# Mutating a nanobody against a DUF6934 family protein

Target, a DUF6934 family protein from Chitinophagaceae: MSNPPYEFSRESLHRYTFTSSGKRAIDKVVEFTPMSKSDVYNLAFGDLLPNGEIDDKVNSNNGDIIKIFATVVDILQDFTEQNPAYIILFSGSTPLRTLLYKRILKTYYQSFSAKFAVLGLVDKEGESVQIPFDAESTDNYYAFLVKRIN

Starting binder, a 124-residue nanobody: EVQLVESGGGLVQPGGSLRLSCAASGRTSNTVYMGWYRQAPGKGRELVAGIIWVVGQTGYADSVKGRFTISRDNAKNTLYLQMNSLRPEDTAVYYCAFDILGGRGKRFSVYQYWGQGTLVTVSS

Backbone model:
């Protein structure tokens, strides 16, 4: 069974939109925001509000989660092809959003790991520690780092 | 503070080989990635090859697969790129980069350090 991604529009160098057309039409946005002076960009994903802002705290439950995930992955591939040195950070604004990002990475790990290295960040005695992402792990990741490798 | 110094570039004929080195000094504990990138005149910088530090997973651009090999010597704190069967299209300045995790908990950062580059020219 194929789950092709939605078509997306690139609104700017760092902002992508698409429409989730499950139970109803819901406009979605993926936005890459730089973290300080480094080549690290945070990926924010959520619903596009009428005022143009992103709501990254709701889960719309539109019946199309796998297709949404495929679309986010395609957008990530497009952005990183143009910026191969960039590290992409998946860090949820809430614990539920962090779990959402883990589910995206778990769902697409096989195809994703062919092009990207995936690391989880965990806290060990107050230190940030990277470990390899393991989709079956019970580790309490608080963020994910993704870097293009080919 | 981390310093990276590339070496091993030069002029080579098509079909030849070169081995690039990237010697790292300073605090390199907690390295996330090490990679080689290249930039040809008038073009953007592209990824050539990389290693994920904690697992040793490597990746290569399609244009260099089977010809280039990335490796690291932990004792020497040095990253290598073995380039075989070189082509004129491989002509570029080659840069190494290390991505290093710093900070604590939710206040973490990833810092990217670059070398100065080493020129590889593949020409008759």
């Amino acid at each position: 069974m194929s789950n092709p991604p939605y078509e997306f529009s690139r609104e700017s160098l760092h902002r992508y939109t698409f429409t989730s057309s499950g139970k109803r039409a819901i406009d979605k946005v993926v936005e890459f925001t730089p973290m300080s002076k480094s080549d690290v960009y945070n990926l924010a994903f959520g619903d596009l509000l009428p005022n143009g802002e992103i709501d990254d705290k709701v889960n719309s439950n539109n019946g199309d989660i796998i297709k949404i995930f495929a679309t986010v992955v395609d957008i990530l591939q497009d952005f990183t092809e143009q910026n191969p040195a960039y590290i992409i950070l998946f860090s949820g604004s809430t614990p539920l959003r962090t779990l959402l990002y883990k589910r995206i990475l778990k769902t697409y790990y096989q195809s994703f790991s062919a092009k990207f290295a995936v690391l989880g960040l965990v806290d060990k005695e107050g230190e940030s520690v990277q470990i390899p992402f393991d989709a079956e792990s019970t580790d309490n990741y608080y963020a994910f780092l993704v870097k293009r490798i080919n | 503070e981390v310093q990276l110094v590339e070496s091993g570039g030069g002029l080579v004929q098509p079909g030849g080989s070169l081995r690039l080195s990237c010697a790292a000094s300073g605090r390199t504990s907690n390295t996330v990635y090490m990679g080689w990138y290249r930039q040809a005149p008038g073009k953007g910088r592209e990824l050539v090859a990389g290693i994920i530090w904690v697992v040793g997973q490597t990746g290569y651009a399609d244009s260099v697969k089977g010809r280039f090999t990335i490796s690291r010597d932990n004792a020497k704190n040095t990253l290598y790129l073995q380039m075989n069967s070189l082509r004129p299209e491989d002509t570029a300045v080659y840069y190494c980069a290390f991505d290093i995790l710093g900070g604590r908990g939710k206040r973490f950062s990833v810092y990217q350090y670059w070398g100065q580059g080493t020129l590889v020219t593949v020409s008759s």

Residues are numbered sequentially along each chain, without an antibody numbering scheme. The site lies mostly on the target's strands, where nonpolar Val40, Ile87, Leu89, Leu119, Leu121 and Leu145 are joined by Ser128, Gln130, Pro132, Tyr142 and Lys147. Every structure and outcome here is computed, and none is confirmed by experiment. Each mutant is made from and compared with the reference, the best design so far.

## Mutant 1: Ile52→Tyr/Thr58→Val/Gly103→Asp

Q: Is the starting binder improved by these mutations?

A: It appears not; predicted binding worsens. In the reference, CDR2 Ile52 rests against target Ala117 and Leu119, while Thr58 and CDR3 Gly103 only graze the target. Tyrosine may be too bulky for the isoleucine's place, but the mutant has no reliable bound structure and no single mutation can be blamed.

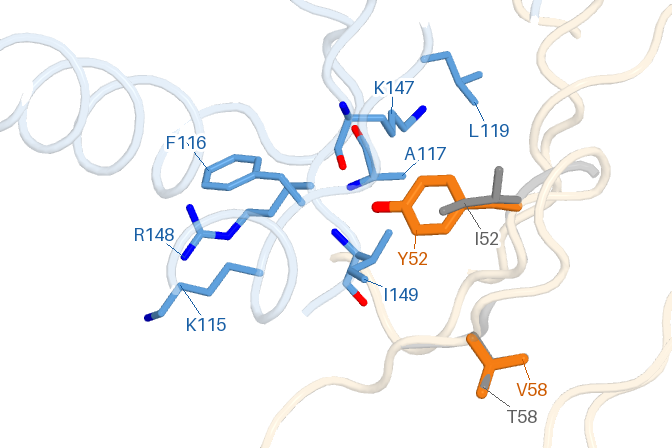
Ile52→Tyr/Thr58→Val overlaid on the reference pose, with old side chains gray, new ones orange, and target residues, including Ala117, Leu119 and Ile149, blue. Each close-up shows one of several predicted models, with close polar atoms joined by dashes; some don't hold up in repeat predictions, and the text doesn't count them.

## Mutant 2: Phe108→Trp

Q: Does this mutation hurt or help binding?

A: It is predicted to hurt. CDR3 Phe108 nestles among target Leu89, Leu121, Tyr142 and Ala143. Tryptophan's larger ring may overfill this hydrophobic patch, although its placement is too uncertain to tell.

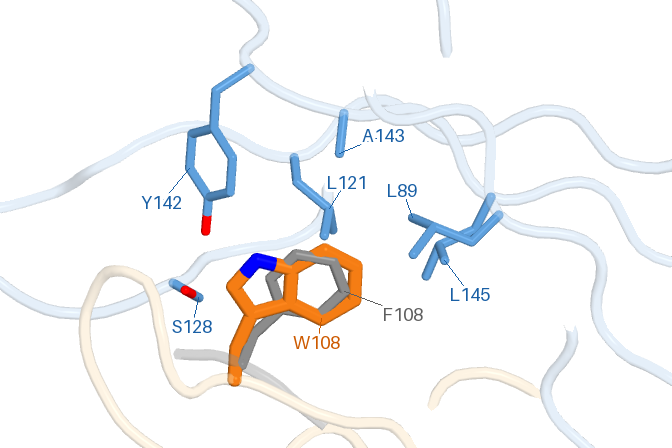
Phe108→Trp with target Leu89, Leu121, Tyr142 and Ala143.

## Mutant 3: Val54→Leu/Gly103→Leu/Phe108→Tyr

Q: In which direction, if any, does binding move for this mutant?

A: Downward: modelled binding deteriorates. CDR2 Val54 ordinarily meets target Gln130 and Pro132. The mutant adds bulk there and at Gly103, and brings a hydroxyl to Phe108's largely nonpolar surroundings. Any of these could be costly, and no dependable structure separates them.

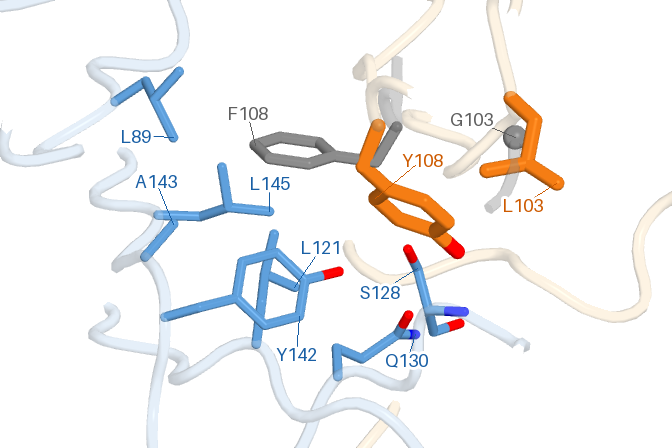
Gly103→Leu/Phe108→Tyr overlaid on the reference pose, with target Leu89, Leu121, Ser128 and Tyr142.

## Mutant 4: Gly59→Leu

Q: Should I prioritize this mutation when choosing binders to make?

A: No; expected binding falls. CDR2 Gly59 just brushes target Ile149. Leucine could in principle pair with that nonpolar side chain, but the mutant cannot be placed with confidence. The position may lack room.

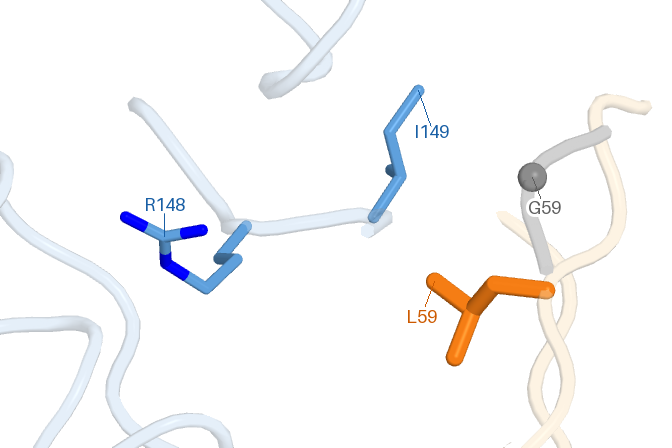
Gly59→Leu with target Arg148 and Ile149.

## Mutant 5: Asn30→Gln/Tyr33→Ile/Gly59→Met

Q: How do these mutations affect the bound state?

A: It is predicted to be destabilised. In the reference's CDR1, Asn30 skims target Ser128 and Gln130, and Tyr33 lies against target Lys147. The new contacts are uncertain. Losing a ring that suits lysine's long chain may matter, as may enlarging Gly59 again.

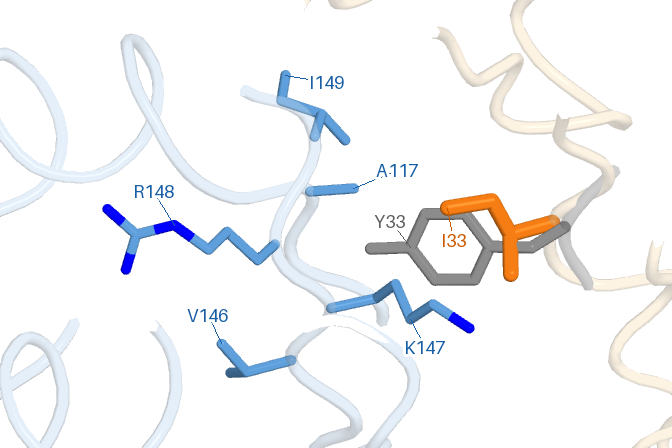
Tyr33→Ile overlaid on the reference pose, with target Ala117, Lys147 and Ile149.

## Mutant 6: Gly103→Lys/Arg104→Tyr/Val110→Thr

Q: How does this mutant compare with the reference in affinity?

A: Its computed affinity falls short. Binder Gly103 and Arg104 lightly touch target Glu127 and Ser128, whereas Val110 sits against target Val40, Ile87 and Leu145. Threonine would put a hydroxyl among those hydrocarbons, one possible cost in a mutant whose bound arrangement is unresolved.

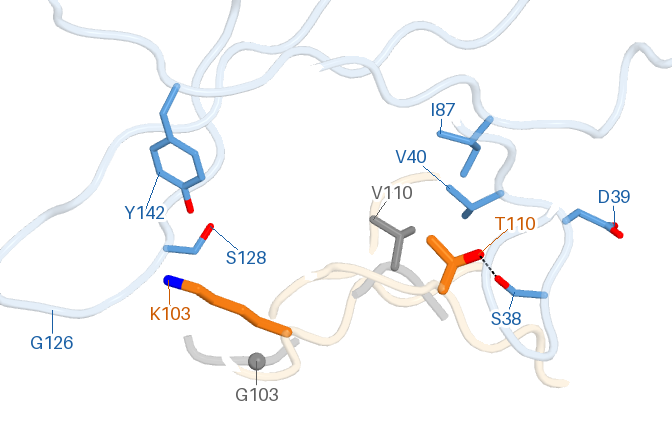
Gly103→Lys/Val110→Thr with target Val40, Ile87 and Ser128.

## Mutant 7: Gly105→Glu

Q: Does this mutation improve the binder?

A: It appears not; binding is predicted to weaken. The backbone of CDR3 Gly105 hydrogen-bonds to target Ser128 and Tyr142. Glycine permits backbone shapes that other residues resist, so glutamate may distort the loop, though no trustworthy structure shows this.

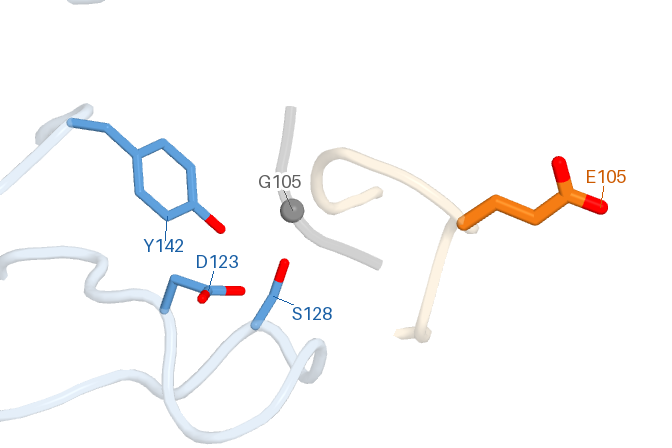
Gly105→Glu overlaid on the reference pose, with target Asp123, Ser128 and Tyr142.

## Mutant 8: Asp99→Ser/Leu101→Arg/Gly105→Met

Q: Do these CDR3 mutations hurt or help?

A: They hurt predicted binding. Serine cannot keep Asp99's salt bridge to target Lys147, arginine brings charge where Leu101 meets target Leu121 and Val129, and methionine removes Gly105's flexibility. The mutant's placement is uncertain, as is each mutation's share of the loss.

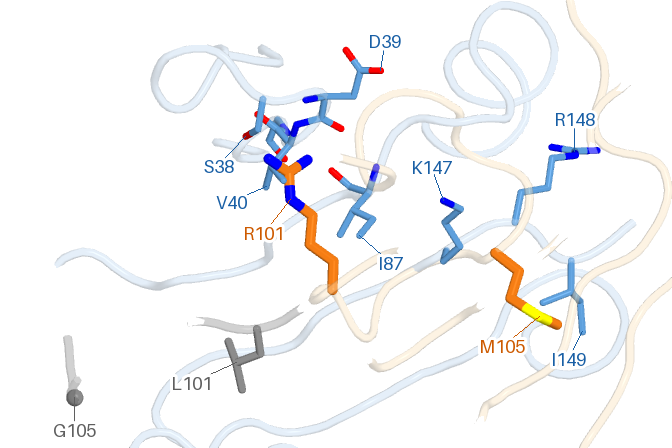
Leu101→Arg/Gly105→Met overlaid on the reference pose, with target Asp39, Val40, Ile87 and Lys147.

## Mutant 9: Val32→Ile

Q: Which way, if either, does this mutation shift binding?

A: Upward: predicted binding improves. CDR1 Val32 touches target Leu119, Gln130 and Leu145. Isoleucine, one carbon larger and likewise branched near the backbone, keeps only Gln130, and binder Val110 loses target Ile87. These contacts do not explain the gain. Val32→Ile is carried forward into the new reference.

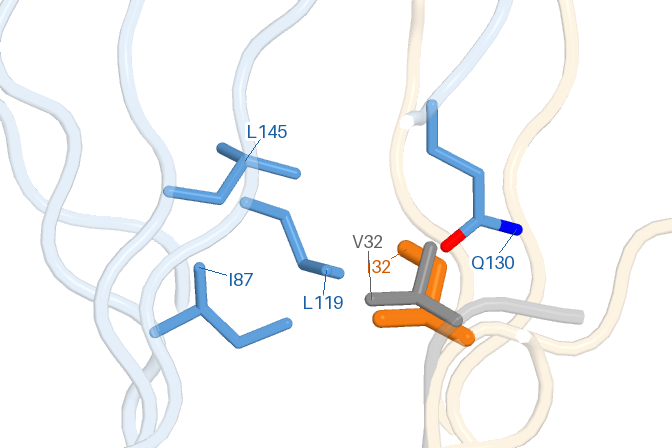
Val32→Ile with target Ile87, Leu119, Gln130 and Leu145.

## Mutant 10: Val55→Leu

Q: Does this mutant deserve priority among binders to make?

A: No; computed binding falls. Both side chains at this CDR2 position rest on target Pro132, so the longer one finds no new partner. Binder Arg104 gains a salt bridge to target Glu127, and the contacts leave the decline unexplained.

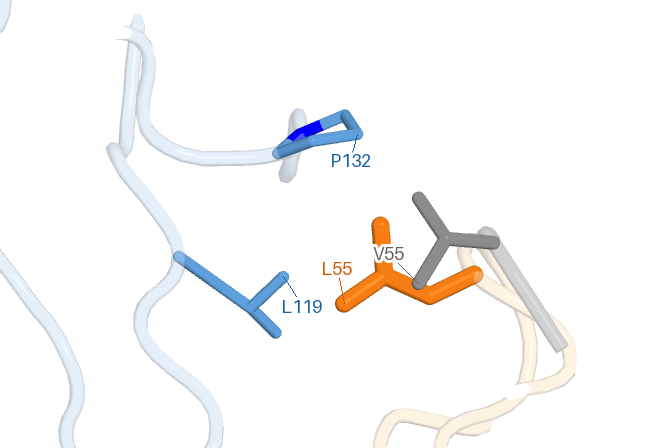
Val55→Leu with target Leu119 and Pro132.

## Mutant 11: Gly103→Arg

Q: How would you characterise this mutation's impact on the bound state?

A: The modelled bound state is greatly destabilised. Binder Gly103 grazes target Glu127 and Ser128. Arginine might seem a partner for the glutamate, yet no convincing complex emerges. Mutants containing aspartate, leucine or lysine here also lose ground, which suggests that the loop needs glycine's size or flexibility.

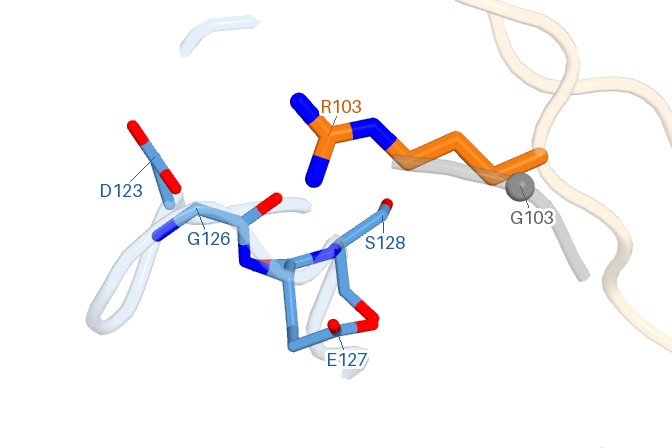
Gly103→Arg overlaid on the reference pose, with target Asp123, Glu127 and Ser128.

## Mutant 12: Leu101→Val

Q: How does this mutant's affinity compare with the reference's?

A: It is predicted to fall short. Binder Leu101 reaches target Leu121 and the strand from Ser128 to Gln130. Valine is also nonpolar but may be too short to span them; its own contacts cannot be assigned reliably.

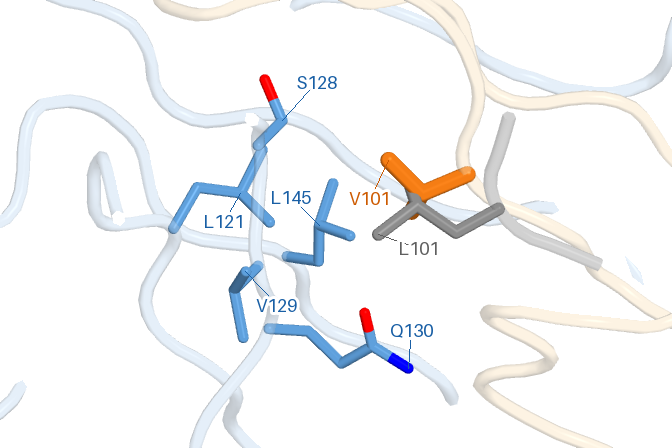
Leu101→Val with target Leu121, Ser128, Val129 and Gln130.

## Mutant 13: Gly59→Ser/Leu101→Ser/Phe108→Tyr

Q: Is the binder improved by this combination?

A: It appears not; predicted binding is far worse. Binder Leu101 and Phe108 both cover target Leu121, while Gly59 has only a glancing contact with the target. Adding polarity at both packing positions may spoil a hydrophobic cluster, but the new geometry is uncertain and no mutation is isolated.

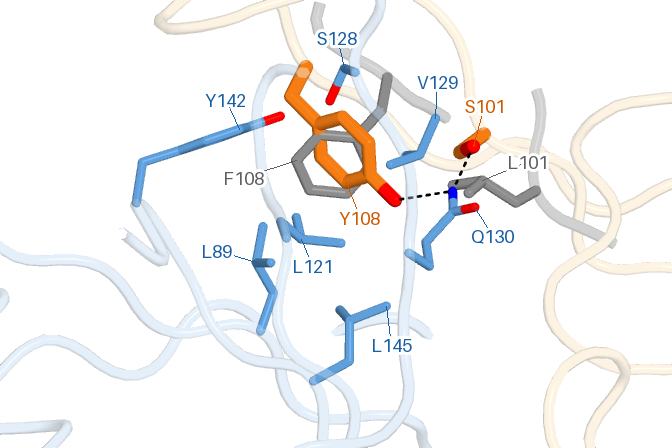
Leu101→Ser/Phe108→Tyr with target Leu89, Leu121, Val129 and Tyr142.

## Mutant 14: Val55→Leu/Asp99→Leu/Lys106→Arg

Q: Does this combination hurt or help binding?

A: It helps predicted binding greatly. Leu55 now reaches target Ala117 and Leu119 as well as Pro132. Leu99 trades the aspartate's contact with target Ile87 and salt bridge to Lys147 for nonpolar packing against Val40. Where Lys106 leans on target Tyr142, arginine's guanidinium offers more hydrogen-bond donors, and Arg106 bonds to target Thr98 and the Gly92 backbone.

Elsewhere, binder Val54 gains target Ile131, Gly103 forms backbone hydrogen bonds with target Ser128, and Gly105 loses one to target Gly126. No single mutation can take the credit. Since Val55→Leu alone is unfavorable, it either depends on its companions or is outweighed by them. All three pass into the new reference.

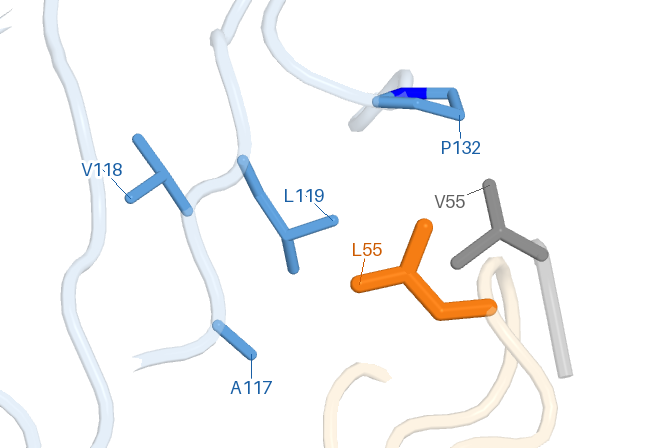
Val55→Leu with target Ala117, Val118, Leu119 and Pro132.

## Mutant 15: Phe108→Ile

Q: In which direction, if any, does binding change?

A: Neither; predicted binding stays about the same. Isoleucine keeps the ring's contacts with target Leu89, Leu121 and Tyr142 but gives up Met35 and Ala143. Binder Leu99 gains target Ile87 and Gly105 regains its bond to target Gly126, while Leu101 loses target Val129 and Gly103 its bonds to target Ser128. An aromatic ring thus seems dispensable here if a hydrophobic side chain covers the patch. The reference keeps Phe108.

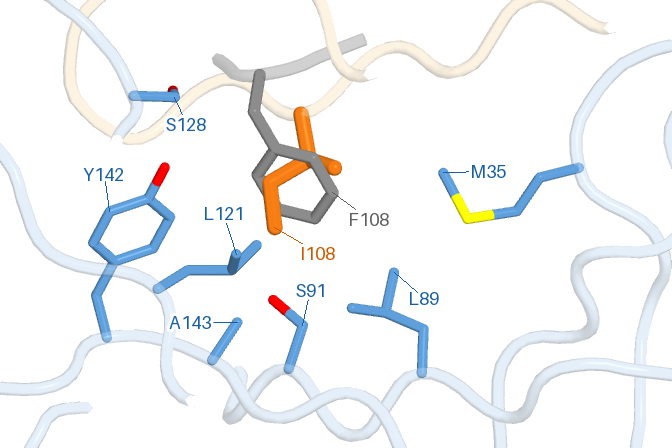
Phe108→Ile with target Met35, Leu89, Leu121, Tyr142 and Ala143.

## Mutant 16: Val54→Ile/Leu55→His/Arg106→Lys

Q: Should I prioritize this combination?

A: No; binding is expected to fall. Ile54 loses target Leu119, and the more polar His55 keeps only target Pro132. Lys106 returns to target Tyr142 without arginine's hydrogen bonds, and Gly103 loses its bonds to target Ser128. Thinner packing, lost hydrogen bonding or both could be responsible.

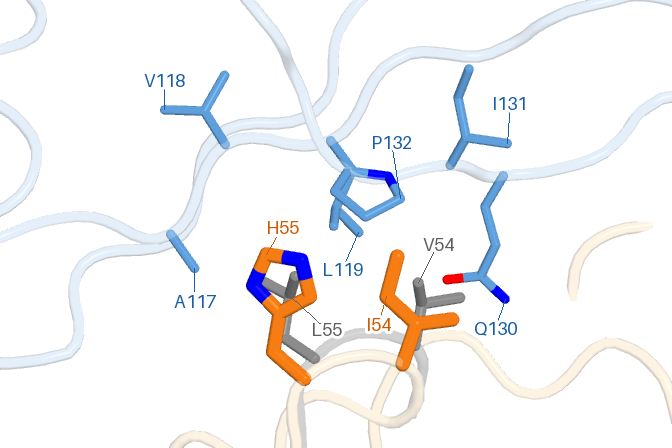
Val54→Ile/Leu55→His with target Ala117, Leu119, Gln130 and Pro132.

## Mutant 17: Leu101→Val

Q: What does this mutation do to the bound state of the current reference?

A: It is predicted to destabilise it. Valine loses leucine's contacts with target Leu121 and Val129 and only skims Ser128 and Gln130. Binder Leu99 picks up target Ile87, apparently too little to compensate. A decline in both backgrounds suggests that leucine's reach matters.

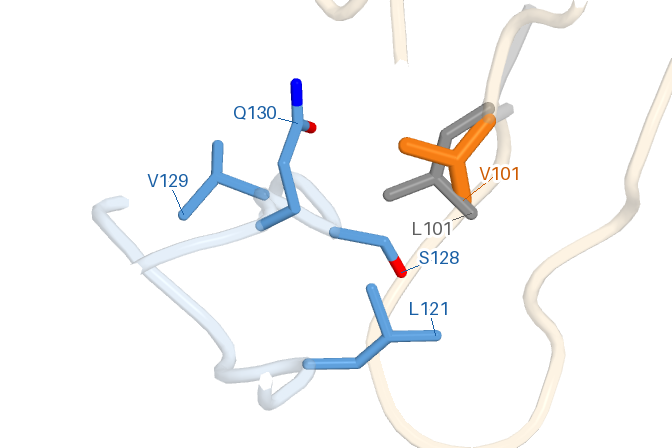
Leu101→Val with target Leu121, Ser128, Val129 and Gln130.

## Mutant 18: Ile32→Leu

Q: How does this mutant measure up to the reference in affinity?

A: Its modelled affinity falls short. Both isomers touch target Gln130 and Leu145, so the contacts offer no explanation. Isoleucine fares better than both valine and leucine, perhaps because size and branching matter together.

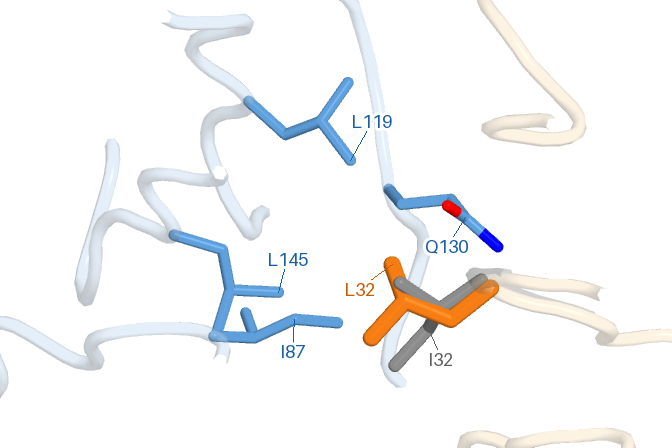
Ile32→Leu with target Ile87, Leu119, Gln130 and Leu145.

## The resulting design

The best design overall is mutant 14, which carries Val32→Ile/Val55→Leu/Asp99→Leu/Lys106→Arg. Its interface is modelled with confidence, and its predicted binding is far better than the starting binder's.

Final sequence: EVQLVESGGGLVQPGGSLRLSCAASGRTSNTIYMGWYRQAPGKGRELVAGIIWVLGQTGYADSVKGRFTISRDNAKNTLYLQMNSLRPEDTAVYYCAFLILGGRGRRFSVYQYWGQGTLVTVSS

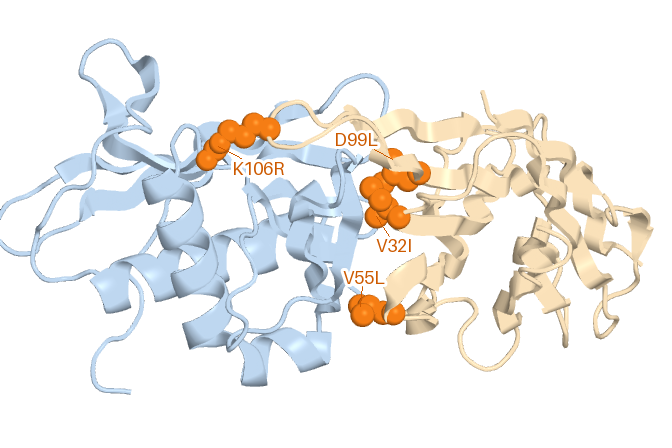
The final complex, with the target pale blue, the binder pale orange and side chains that differ from the start as orange spheres.

## What this target wants from a binder

The predictions favor closely fitted nonpolar side chains over the target's strands. In CDR3, position 101 needs leucine's reach toward target Leu121 and Val129, and position 108 accepts phenylalanine or isoleucine against target Leu89, Leu121 and Tyr142. In CDR1, isoleucine is preferred at 32, beside target Gln130. In CDR2, Ile52, Val54 and Leu55 together cover target Ala117, Leu119 and Pro132.

Leu55 is favored only as part of a set with Leu99, against target Val40, and Arg106, which hydrogen-bonds to target Gly92 and Thr98. With that set, the salt bridge to target Lys147 is expendable. The predictions also favor glycine at binder positions 103 and 105, where the backbone itself bonds to target Ser128.

They argue against replacing those glycines, adding bulk at binder position 59, shortening 101, or placing tryptophan at 108 or leucine at 32.